# Mutating a minibinder against an MmcQ/YjbR family protein

The binder covers a patch of strands and loops where aromatic and aliphatic side chains lie among charged ones. This surface belongs to the target, an MmcQ/YjbR family DNA-binding protein from Bacteroidota.

Target sequence: MTIEELQDICRELPGVTEDIKWENDLCFCVESKIFLVVGLNQSPATASFKATPEEFAAMTERSGFAPAPYLARHHWVLAKSIHHLTRQEWAQHARKAYELVVAKLPKKVQQALQQR

Starting binder, 93 residues: QQQQEDDDLDNLLEKDKDAYLDRFEERFKRAIRGDDEESERILRSISRLYHRVVRALEDDDDNEAFVASLSMFFARFMQKYRRARRRRRRRRQ

All structures and binding effects described here are computed predictions, not measurements.

The binder's fourth helix supplies most of the starting interface, facing target residues that include W22, Y70, L71 and W76. Each trial mutates the working design, the best so far, and is compared with it.

## Trial 1

Problem: What does F74→L, in helix 4, do?

Solution: It is predicted to diminish binding. Binder F74 rests against target Y70, and the variant cannot be placed reliably. Leucine's shorter, branched side chain may reach the tyrosine poorly.

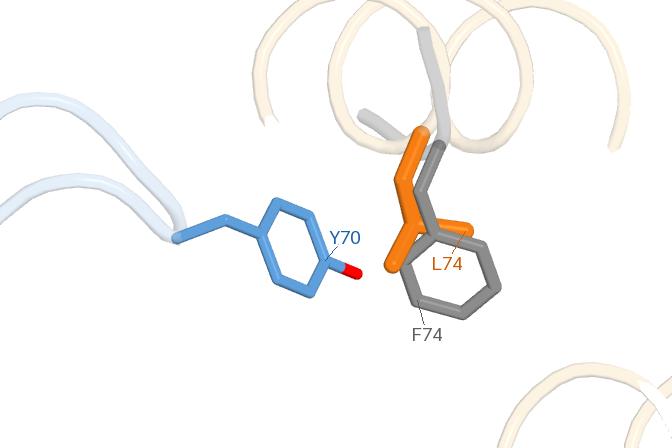
F74→L beside target Y70, with the old side chain gray, the new one orange and target residues blue. The close-ups each come from a single predicted structure, whose polar contacts are dashed; the text goes by what most predictions agree on, which may be fewer bonds.

## Trial 2

Problem: How does E58→I, in the loop before helix 4, fare?

Solution: The mutation is expected to hurt. Binder E58 lies against target R73 and forms a salt bridge with it. Isoleucine cannot pair with that charge and may suit this polar spot poorly, though no dependable pose emerges to confirm it.

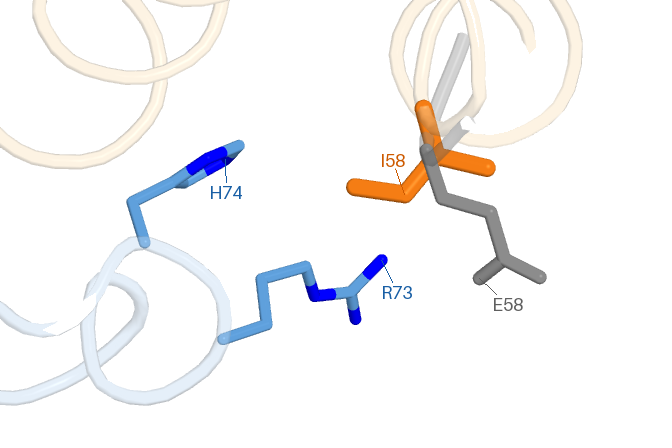
E58→I with target R73 and H74.

## Trial 3

Problem: What follows from E64→K/F74→W/R76→M, all in helix 4?

Solution: The variant is predicted to bind more weakly, and its position is uncertain. Binder E64 forms salt bridges with target K50 and K104, as binder R76 does with target D25. The mutations remove those pairings and enlarge the ring beside target Y70. Any of the three could be responsible.

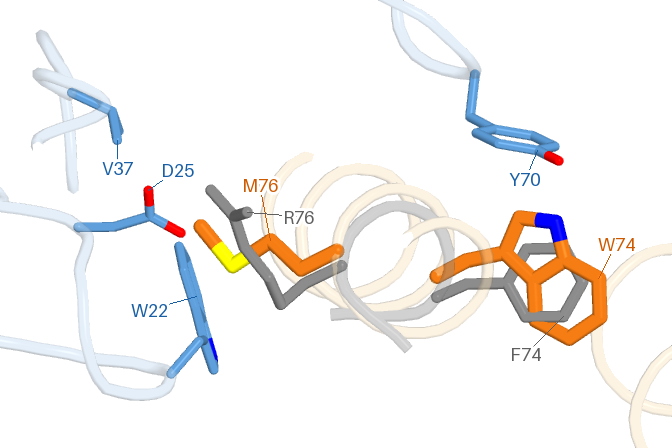
R76→M and F74→W, laid onto the earlier design's pose, with target W22, D25, V37 and Y70.

## Trial 4

Problem: What is the effect of Y50→M, in helix 3?

Solution: The result is inferior by the score. Binder Y50 only grazes target Y70, yet the variant has no convincing placement. So light a contact does not explain the loss.

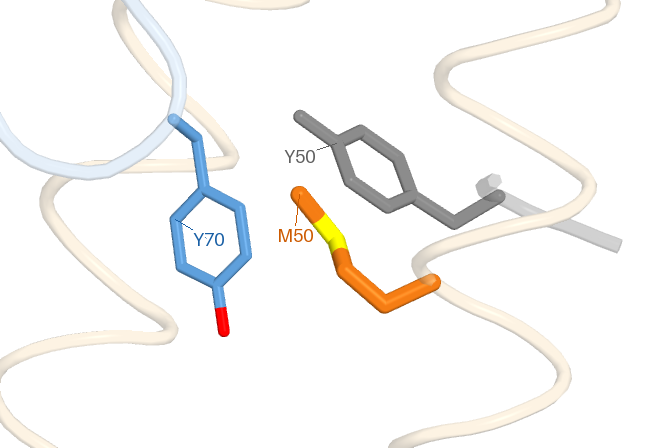
Y50→M near target Y70.

## Trial 5

Problem: How does E58→R/A68→P/F73→A, spanning the loop and helix 4, compare?

Solution: Predicted binding is about the same. Binder R58 trades the salt bridge to target R73 for a backbone hydrogen bond, despite their like charges. Binder P68 meets target H74, and binder A73 still touches target W22. Gains and losses may cancel, and the starting sequence remains the working design.

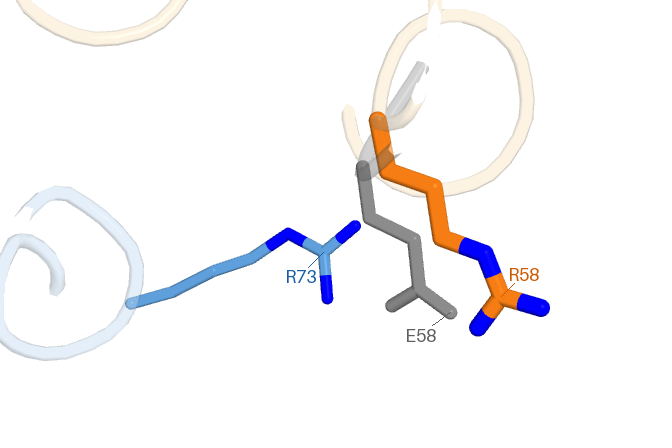
E58→R beside target R73.

## Trial 6

Problem: What happens with V67→L, in helix 4?

Solution: The two designs are roughly level by the score, so valine stays. Although larger, leucine makes lighter contact with target H74, and binder M72 loses touch with target I34. Neither contact appears decisive.

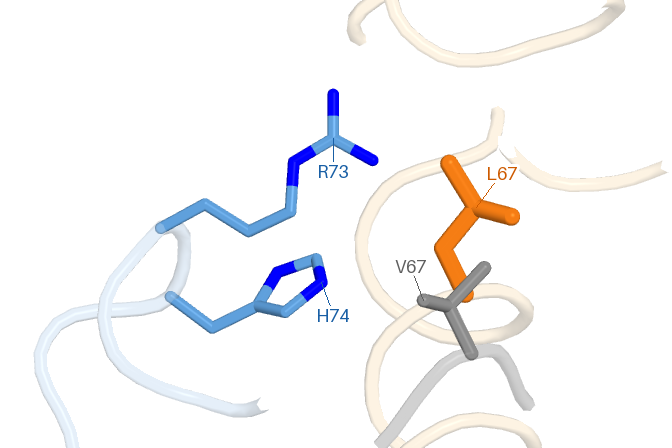
V67→L with target R73 and H74.

## Trial 7

Problem: How does the binder respond to E64→S, in helix 4?

Solution: It is predicted to bind more weakly, with no trustworthy pose. Short, neutral serine cannot replace glutamate's salt bridges to target K50 and K104, and may not reach target H74. This single mutation suggests that the acidic side chain matters.

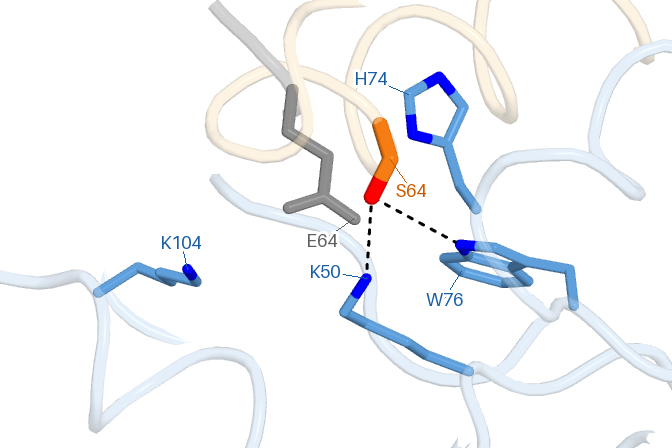
E64→S among target K50, H74, W76 and K104.

## Trial 8

Problem: What comes of S71→R/F73→Y/R76→E, along helix 4?

Solution: The combination is expected to hurt badly, and the new contacts are unresolved. Binder S71 sits against target Y70 and L71, where arginine may be too bulky. Binder F73 touches target W22, and tyrosine adds a hydroxyl there. R76→E turns a salt bridge with target D25 into possible repulsion. Their separate costs are unknown.

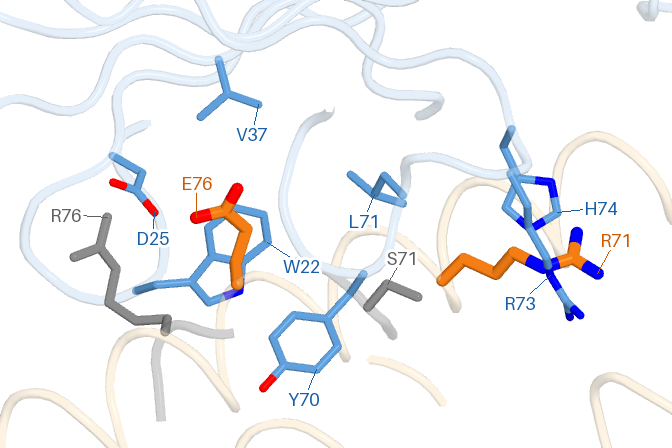
S71→R and R76→E with target residues including W22, D25, Y70 and L71.

## Trial 9

Problem: Where does D61→E/A65→W/A68→W, in the loop and helix 4, leave the design?

Solution: Expected binding hardly changes, and nothing is kept. Binder A68 only brushes target L71 and W76, whereas tryptophan presses against both, plus target K50, H74 and V101. Binder W65 retains contact with target K33. However, binder E61 loses a faint contact with target K104, and binder R76 leaves target W22. More contact at one position need not improve the whole.

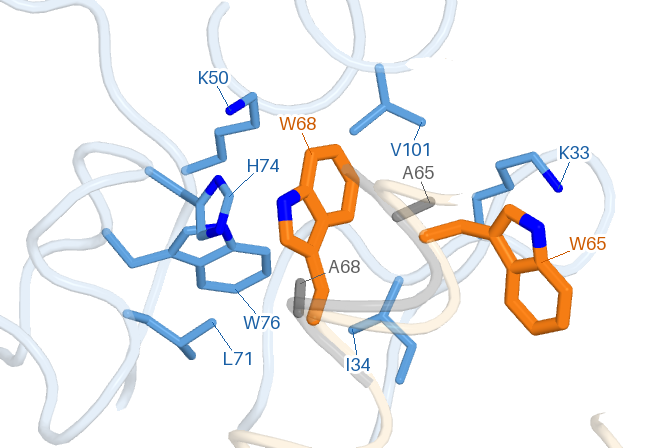
A68→W and A65→W with target residues including K33, K50, L71, H74, W76 and V101.

## Trial 10

Problem: What does S71→F/F74→M/R82→T do in helix 4?

Solution: It is predicted to diminish binding. All three original residues touch target Y70, binder R82 only lightly. Phenylalanine may crowd the space serine occupies, but without a reliable pose or separate mutations, the cause stays open.

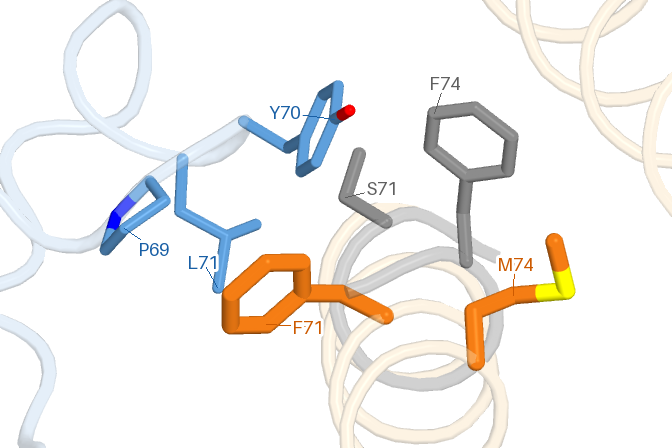
S71→F and F74→M with target P69, Y70 and L71.

## Trial 11

Problem: How does A68→T, in helix 4, fare?

Solution: It is predicted to boost binding and joins the working design. Threonine settles against target L71 and W76, which alanine scarcely reaches, and binder E64 gains close contact with target K104. The small, branched side chain probably fills a gap without displacing its neighbours.

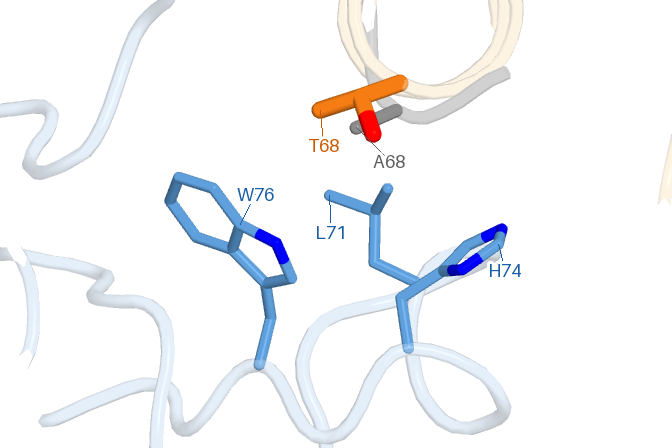
A68→T with target L71, H74 and W76.

## Trial 12

Problem: What is the effect of Q3→R, in helix 1?

Solution: Predicted binding is essentially unchanged, so glutamine stays. Neither side chain makes lasting contact with the target.

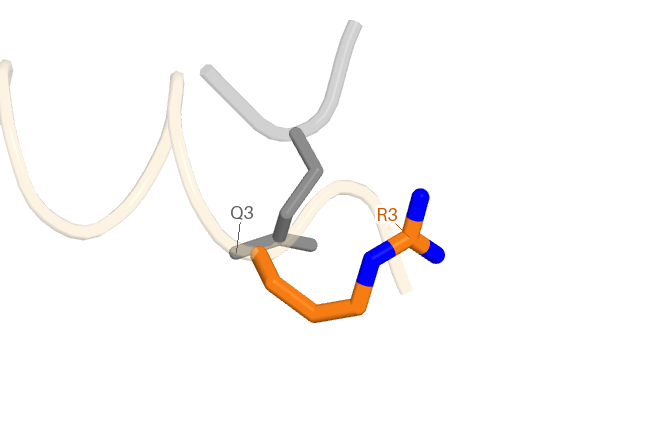
Q3→R, with no target residue close enough to draw.

## Trial 13

Problem: What follows from Y50→M/D61→E/T68→S, across helix 3, the loop and helix 4?

Solution: The variant is far inferior by the score and has no dependable placement. Serine lacks threonine's methyl group, which likely helps fill the space by target L71 and W76. Binder Y50 now lies against target Y70, and Y50→M is already unfavorable alone in trial 4. Both may contribute, while binder D61 only skims target K104.

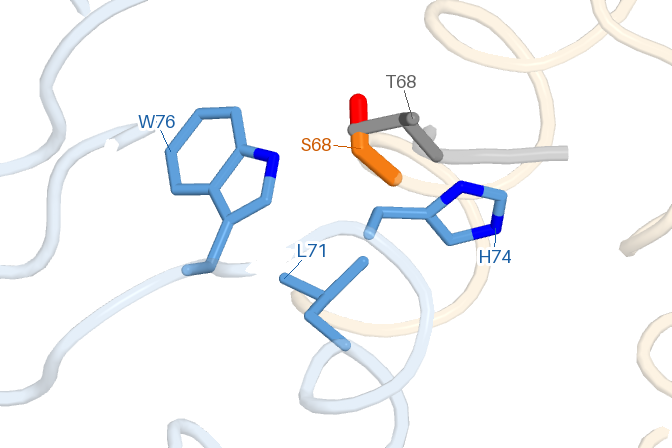
T68→S with target L71, H74 and W76.

## Trial 14

Problem: How does D6→Q/F73→M/F74→M, in helices 1 and 4, compare?

Solution: This variant is predicted to bind more tightly and becomes the working design. Binder position 6 has no steady target contact, while the methionines preserve contact with target W22 and Y70, respectively. Binder E25 and F77 now also meet target W22, and binder Q79 hydrogen-bonds to target Q42, although binder K80 loses its salt bridge to target E23. Flexible, unbranched methionines may let neighbouring residues settle closer, but no mutation can be credited alone.

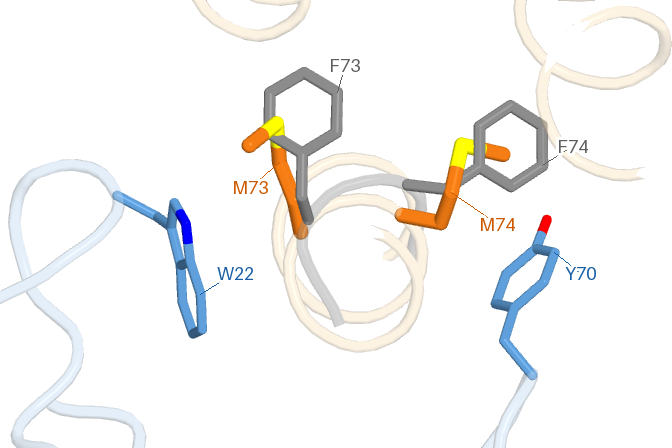
F73→M and F74→M with target W22 and Y70.

## Trial 15

Problem: What happens with E25→R/V54→A/A65→V, in helices 2, 3 and 4?

Solution: The set is predicted to diminish binding sharply. Binder V65 gains firmer contact with target K33, and binder position 54 stays marginal to target R73. However, binder R25 only grazes target W22, and binder K29, F77 and Q79 lose their respective contacts with target E23, W22 and Q42. Disruption around the target's W22 loop plausibly outweighs the gain.

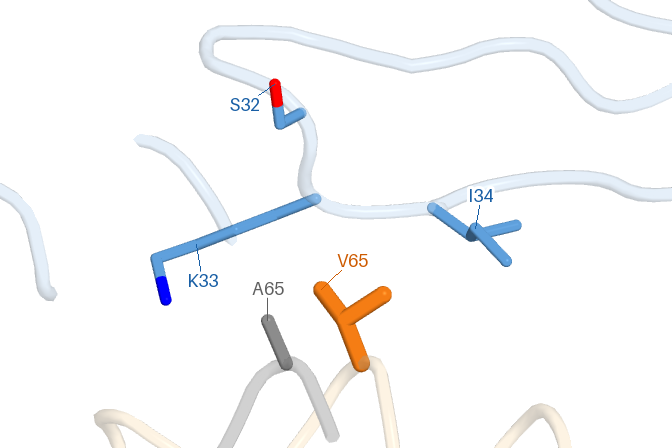
A65→V with target S32, K33 and I34.

## Trial 16

Problem: What does M72→H, in helix 4, do?

Solution: It is expected to help and is kept. Histidine touches the same target residues as methionine: W22, V37, L71 and W76. Its flat ring may fit better near the tryptophans, but the unchanged partners do not explain the gain.

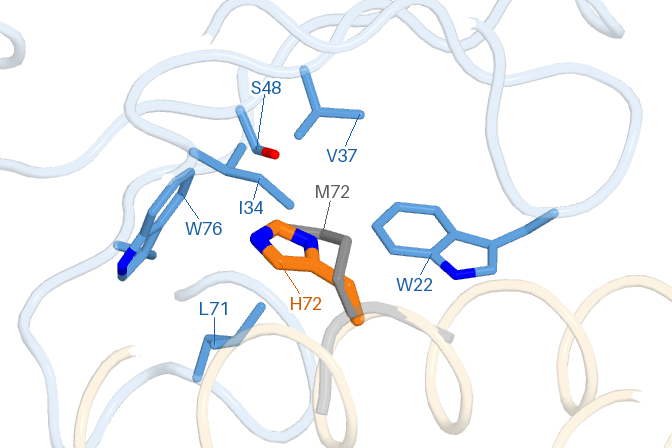
M72→H with target W22, I34, V37, S48, L71 and W76.

## What the target wants

The best design carries D6→Q/A68→T/M72→H/F73→M/F74→M. It is far superior to the start by the score, and its interface is confidently predicted.

Final sequence: QQQQEQDDLDNLLEKDKDAYLDRFEERFKRAIRGDDEESERILRSISRLYHRVVRALEDDDDNEAFVTSLSHMMARFMQKYRRARRRRRRRRQ

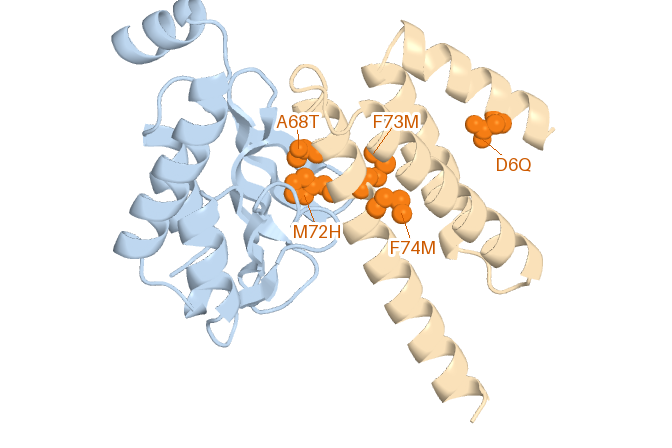
The final complex, with the target pale blue, the binder pale orange and side chains that differ from the start as orange spheres.

The predictions favor a helix that fits closely over the target's hydrophobic patch, with binder threonine 68 against target L71 and W76, and histidine 72 also reaching target W22 and V37. Methionines at binder positions 73 and 74, introduced together, suit target W22 and Y70. Binder E25 and F77 help enclose that tryptophan, while binder Y50 and the small S71 flank the tyrosine.

Around this patch, the predictions favor complementary charges: binder E64 for target K50 and K104, binder R76 for target D25 and, less strictly, binder E58 for target R73.

They disfavor methionine at binder position 50, isoleucine at 58, serine at 64 and leucine at 74. Bulky residues at 71 and charge reversals at 25, 64 or 76 also look worth avoiding, though that evidence comes only from combined mutations.